Mutating a minibinder against the aspartate carbamoyltransferase regulatory chain

The target was the aspartate carbamoyltransferase regulatory chain from Psychromonas ingrahamii.

Target sequence: MQKKLQVEAIEHGSVIDHIPVQQGVKIIRFFNLTQTNEKITIGLNLATHTGQKKDLIKVENTFISDKQANQLALFAPHATINQIKDFKVVNKFQVQLPDSFIDVLACPNSNCISHHEPVDTRFYVKKKSTLKLKCHYCEKTFDHLFFSELD

Starting binder sequence: QVFTKSEFKRILKLFFGDLLSKETRRRLAKPMGKTFSSEDKALIITLIRKNGRLRARPRIIRNKR

Here is the predicted structure of the unmutated complex.
């Protein structure tokens, strides 16, 4: 039996493709993709035909909306979402940088009220080219790199 | 960005914890050479919840090029 497989096809669900290497595990954790009973497959360091590497996530029986997908933009700015039914792509869209990130990020300012009050965090995209984010509560602006570290 | 061997071991423990044994985590990281991304291999991890318990099944595949 010979199969050229990186990750097995799914019958129904979503495929998050073109994830930069290392970002797939962050997406699983930060977006709580394991909350369902559905099967999740993560591929790390998968080869592409161009020689570049990528991560990939398949979530069975789960259909990711464009609004949900856009929250991935900080981790996977060029990711595509493929929605699959009956082993066929029925919808495909690319992540787009949203105007704001809601309840995904913690404020780097330790004095921000968002650490102590029961509020959803909210960050506005100040400049798309540099991905600088402004906190709704303390109004400070941060480079996106403050949010992407694994530490 | 690429993981060092020690960073990759830490990531496996942090995100997959008790789902992968310490021996399995060491085996998955052992032939990393300098970094995971410079190797000719990929890691496939399947997560499934059965009877309320989350289980992980890791596989290593070769990238061939």

All structures and binding effects here were computed, not measured, and may be mistaken.

The first candidate carried I45→F. Binder I45, a strand residue, lay against target I42 and paired with its backbone. The mutation was expected to leave the complex about as strong as with the starting design, which remained the baseline. Phenylalanine kept both interactions, suggesting that the position had room for a ring but gained little from it.

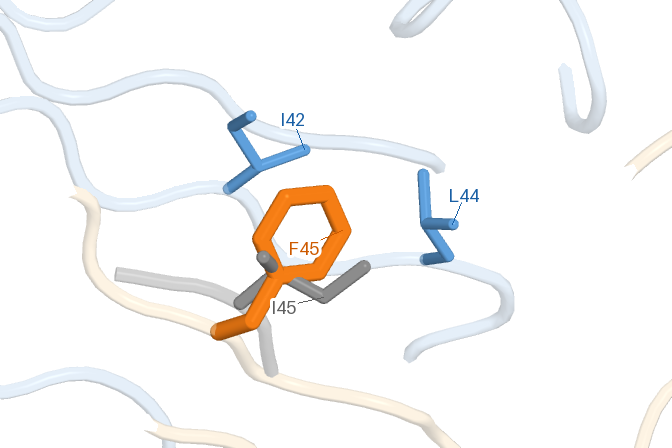
I45→F is shown with the old side chain in gray, the new one in orange, and target I42 and L44 in blue. These views use one predicted model apiece and draw its polar contacts as dashes; only those that persist from model to model count as bonds in the text.

The next candidate combined L43→F and I61→Q. Binder L43 had backbone pairing and side-chain contact with target L44, while I61, on the binder's second strand, touched target Q6. Following these mutations, the target was predicted to be bound less well than by the baseline. Glutamine still touched Q6, but phenylalanine kept only the backbone pairing. The ring may have fitted poorly against L44, although neither mutation was tested alone.

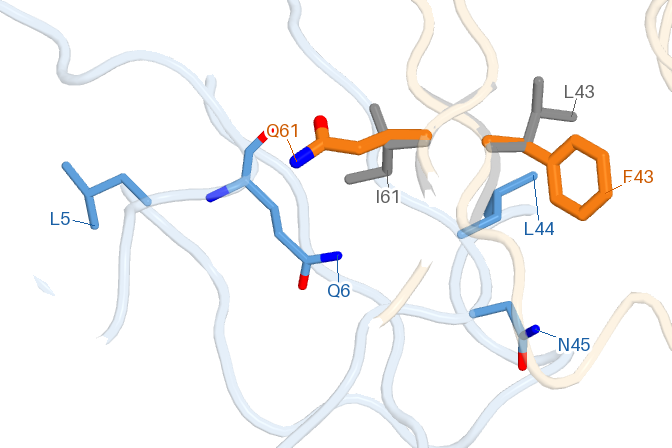
L43→F and I61→Q are shown with target L5, Q6, L44 and N45.

E39→Q neutralized a binder loop residue that only grazed target N45 and K53. Compared with the baseline, its predicted binding was judged equivalent. A backbone hydrogen bond to N45 appeared without evident benefit, and the charge seemed to matter little.

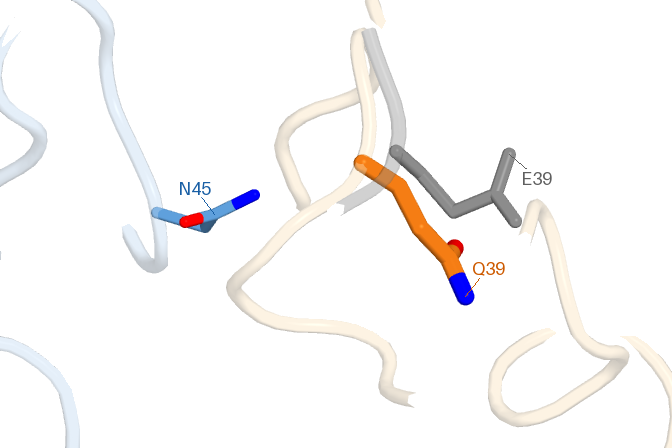
E39→Q is shown beside target N45.

Q1→N shortened the binder's first residue, which brushed target V21 and Q22. Introduced into the baseline, it produced no net change in modelled binding. The residue gained a backbone hydrogen bond to Q22, perhaps worth little at a flexible chain end.

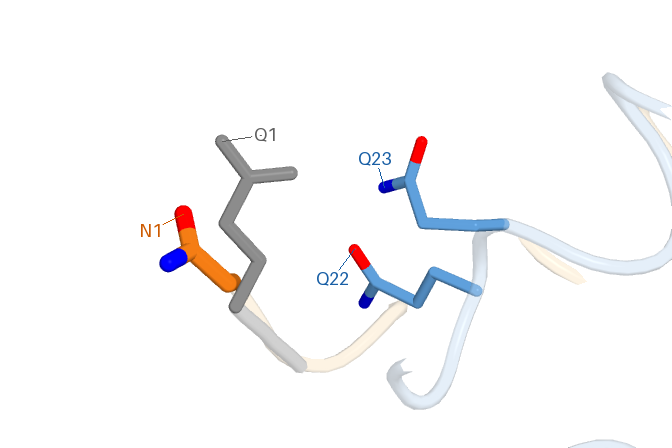
Q1→N is shown with target Q22 and Q23.

T46→Y put a large aromatic residue in the binder's first strand, where threonine had rested against target K39. It was expected to weaken the complex greatly. No reliable bound arrangement emerged, so there were no new contacts to interpret. Threonine is compact and branches at its beta carbon, a shape that favors strands and may have been needed here.

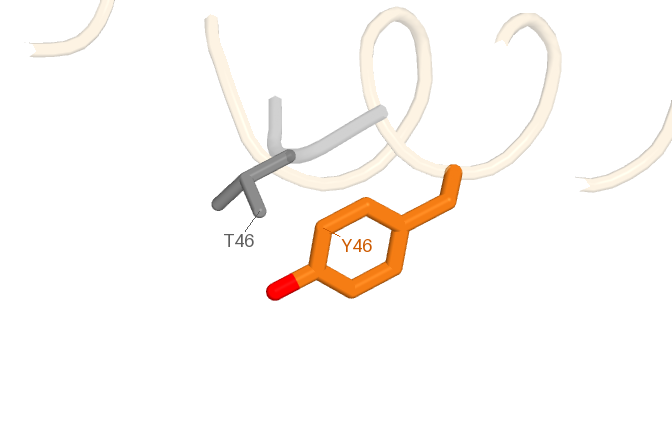
T46→Y is shown with the old binder superimposed on the new pose.

F3→P and T46→N came together, replacing the binder's loop contact with target Q22 and its strand contact with target K39. With this pair, the target was predicted to be bound far worse than by the baseline. The binder could not be placed with confidence. Asparagine suits strands less well than threonine, but the proline could also have been responsible.

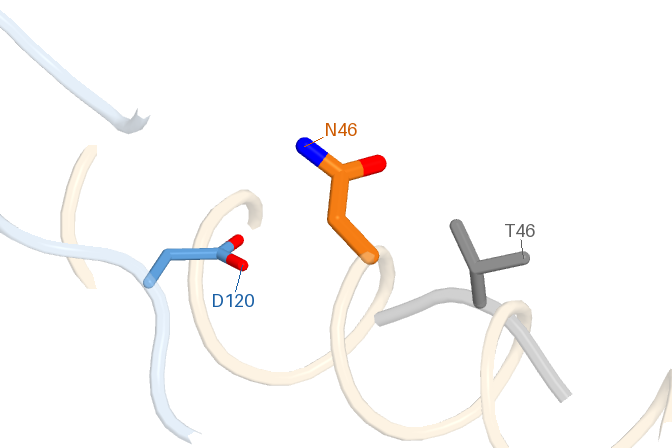
T46→N is shown with target D120, the old binder overlaid on the new pose.

A42→Y enlarged a binder strand residue that touched target L46. Its computed binding was judged about equal to the baseline's. Tyrosine kept L46, reached target Q6 and hydrogen-bonded to its backbone. Meanwhile, binder N63 lost its bonds to the backbone of target N45 and A47, so gains and losses may have cancelled.

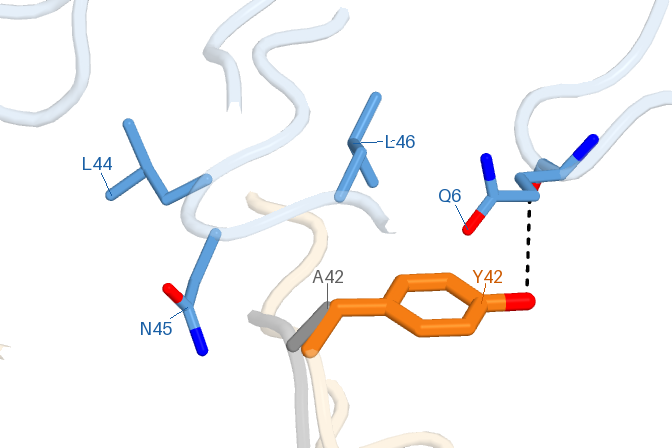
A42→Y is shown among target Q6, L44, N45 and L46.

L14→R placed a positive charge on the binder's first helix, where leucine had scarcely reached target R29. It produced a large gain in predicted binding, and this candidate became the baseline. Arginine lay against target L150 and D151, hydrogen-bonded to their backbones and formed a salt bridge with D151. Its length and charge probably let an underused position engage the target's acidic chain end.

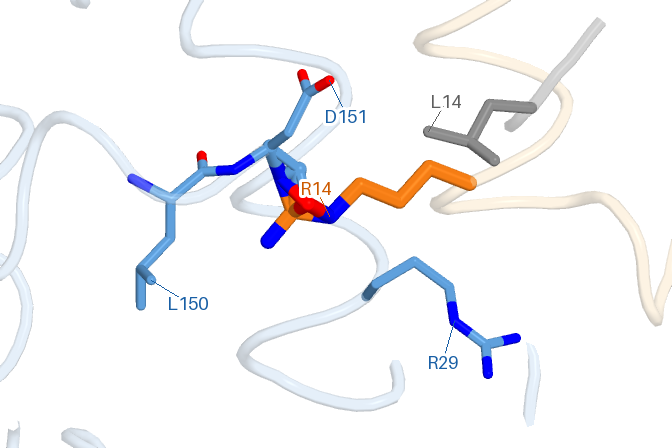
L14→R is shown with target R29, L150 and D151.

F16→Y, D40→W and I44→M were then tried together. In the binder, helical F16 touched target V25, I28 and R29, loop residue D40 formed a salt bridge with target K53, and strand residue I44 lay loosely near target V7 and G43. The trio was expected to leave the strength of the complex essentially unchanged. Tyrosine added a hydrogen bond to the V25 backbone and methionine settled against V7 and G43, while tryptophan found no lasting partner. The new contacts may have offset the lost salt bridge, but the effects could not be separated.

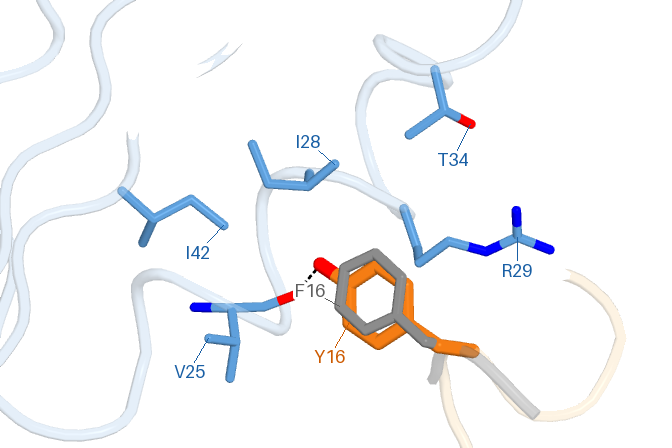
F16→Y is shown with target V25, I28, R29, T34 and I42.

N63→D altered a binder loop residue that touched target L46 and A47 and hydrogen-bonded to target Q6 and the backbone of N45 and A47. After this mutation, the target was predicted to be bound worse than by the baseline. Aspartate gained a salt bridge with target K3 but lost those hydrogen bonds. Unlike asparagine, its side chain cannot donate a hydrogen bond, which likely explained the loss.

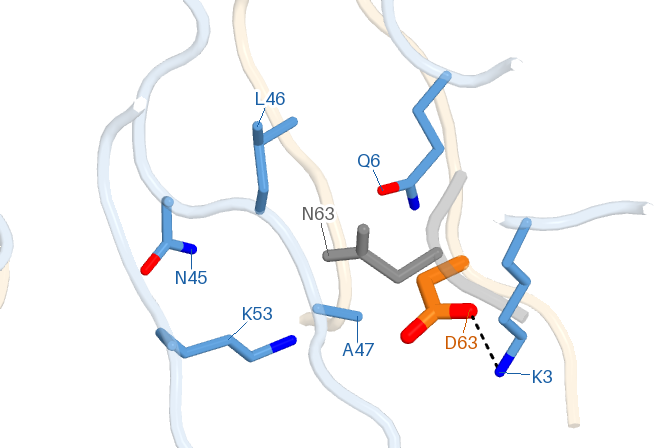
N63→D is shown among target K3, Q6, N45, L46, A47 and K53.

Another candidate combined E7→S, L43→T and I61→S. Binder E7 skimmed target Q22 from the helix, while binder L43 and I61 rested on target L44 and Q6, respectively. Against the baseline, its modelled binding was judged worse. S7 had no stable contact, S61 hydrogen-bonded to Q6, and T43 kept the backbone pairing but lost the packing against L44. This echoed L43→F and suggested that leucine fitted best, although I61 had also changed both times.

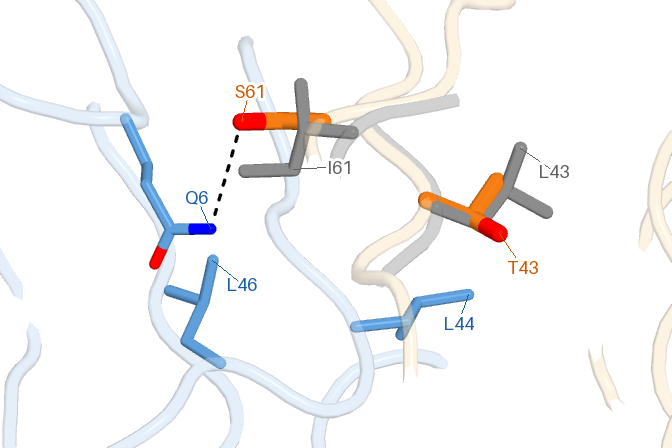
L43→T and I61→S are shown with target Q6, L44 and L46.

I11→L, F15→N and L19→S changed the binder's first helix and the following loop. I11 had only grazed target V25, F15 had touched target K26 and R29, and L19 had leaned on R29. Together they produced a slight gain in predicted binding and were carried into the baseline. L11 met V25 and K26, N15 touched V25, K26 and R29 and hydrogen-bonded to R29, and S19 brushed target T34. A polar partner may have suited R29, but no single mutation could be credited.

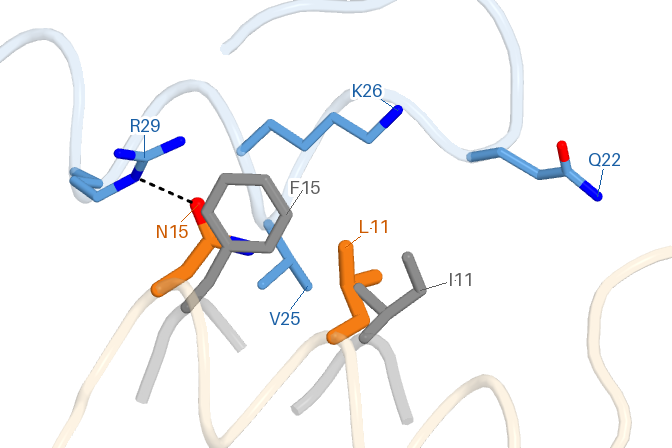
F15→N and I11→L are shown with target Q22, V25, K26 and R29.

N15→D, L43→A and I45→V altered the binder's hydrogen-bonding partner for target R29 and the strand residues paired with target L44 and I42. The combination was expected to weaken the complex severely. It gave no dependable pose, so contacts could not explain the result. Trimming hydrophobic side chains along the pairing strand was a plausible cause, as was the new charge.

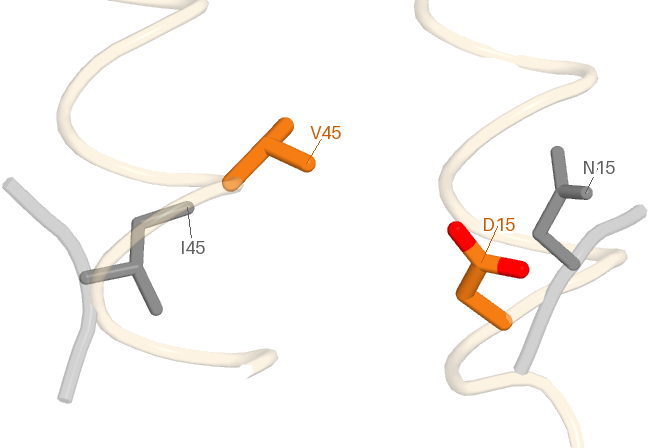
N15→D and I45→V are shown with the old binder superimposed on the new pose.

K64→R kept the positive charge of a binder tail residue that barely reached target K4. With it, the target was predicted to be bound about as well as by the baseline. Arginine made no persistent contact, so the swap probably had little to act on.

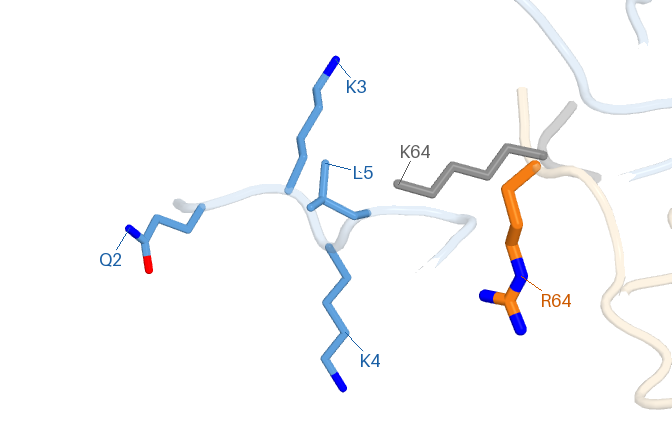
K64→R is shown near target Q2, K3, K4 and L5.

I44→M was next tried alone, at the binder strand position that lightly touched target V7, T41, I42, G43 and L46. Its computed binding was judged worse than the baseline's. Methionine pressed against target L5 and G43, but the salt bridge from binder D40 to target K53 disappeared, as did hydrogen bonds elsewhere. The longer side chain may have shifted the interface, a cost possibly masked in the earlier trio.

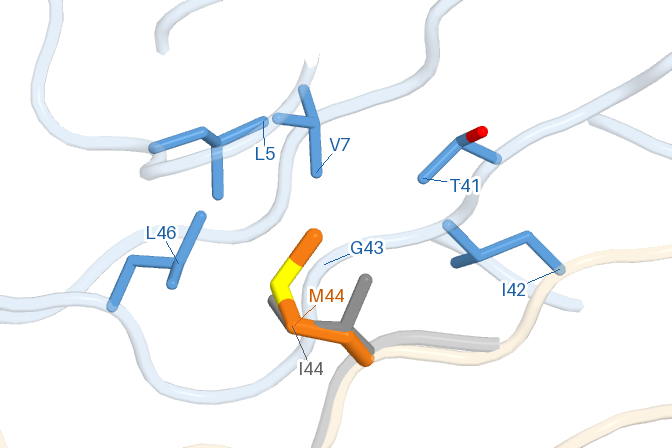
I44→M is shown among target L5, V7, T41, I42, G43 and L46.

T46→M gave the binder a long, unbranched side chain where threonine touched target K39. Introduced into the baseline, it produced a large loss in predicted binding. No convincing pose was found. Tyrosine, asparagine and methionine all lack threonine's beta branch, consistent with a role in holding the strand's shape, though this remained an inference.

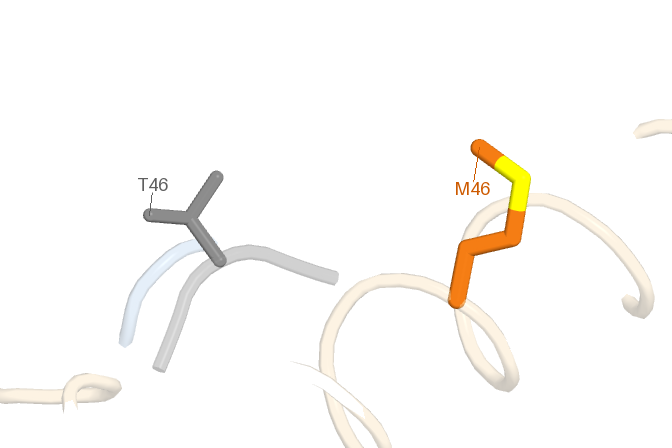
T46→M is shown with the old binder overlaid on the new pose.

R49→Q changed a binder strand residue that hydrogen-bonded to target N37 and the backbone of target T34 and T36. It was expected to weaken the complex. Glutamine only skimmed that stretch, probably because it lacked arginine's reach and wealth of hydrogen-bond donors.

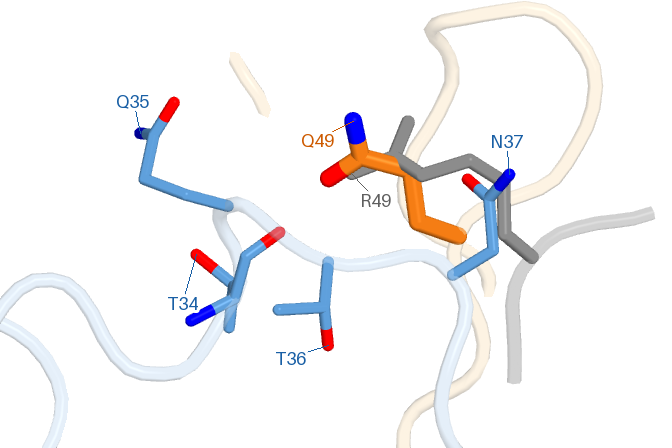
R49→Q is shown with target T34, Q35, T36 and N37.

L11→A and K64→P were paired. Binder L11 sat against target V25 and K26, while binder K64 hardly touched target K4. Following these mutations, the target was predicted to be bound slightly better than by the baseline, and both were kept. Alanine only grazed V25, whereas proline rested against target K3. Proline may have steadied the tail beside binder N63, but its contribution was not isolated.

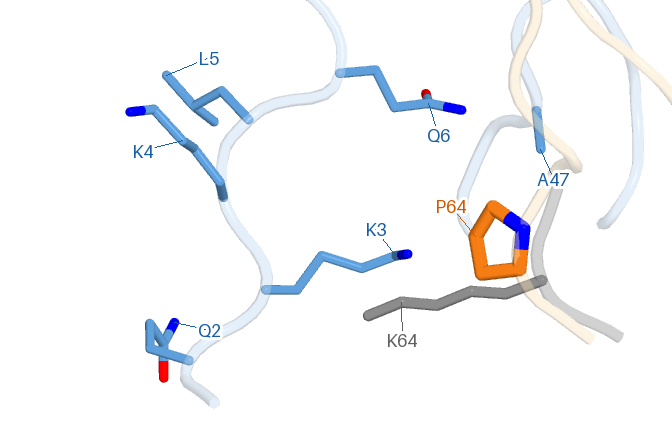
K64→P is shown with target Q2, K3, K4, L5, Q6 and A47.

That candidate was the best overall, with predicted binding far better than the starting design's. Its net mutations were I11→A, L14→R, F15→N, L19→S and K64→P.

Final binder sequence: QVFTKSEFKRALKRNFGDSLSKETRRRLAKPMGKTFSSEDKALIITLIRKNGRLRARPRIIRNPR

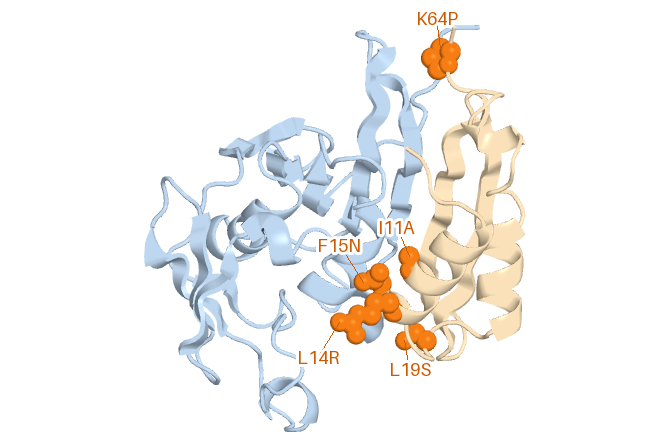
The final complex is shown with the target in pale blue, the binder in pale orange and the side chains that differ from the start as orange spheres.

The predictions favored a binder strand whose residues 43, 45 and 47 paired with the backbone of target L44, I42 and I40. Along it, they preferred isoleucine at 44, threonine at 46, a long hydrogen-bonding arginine at 49 and probably leucine at 43, while 42 and 45 tolerated aromatic rings. In the binder's tail, they favored asparagine at 63 for its bonds to target Q6, N45 and A47.

The clearest predicted gain came from arginine at binder position 14, facing target D151. In the final model it still touched D151, though without the earlier salt bridge and close to the like charge of target R29. Binder A11, N15, S19 and P64 were favored only slightly, and only in combinations. The predictions argued against replacing binder T46, putting methionine at 44, shortening R49 or making position 63 acidic, even when the change brought a new contact.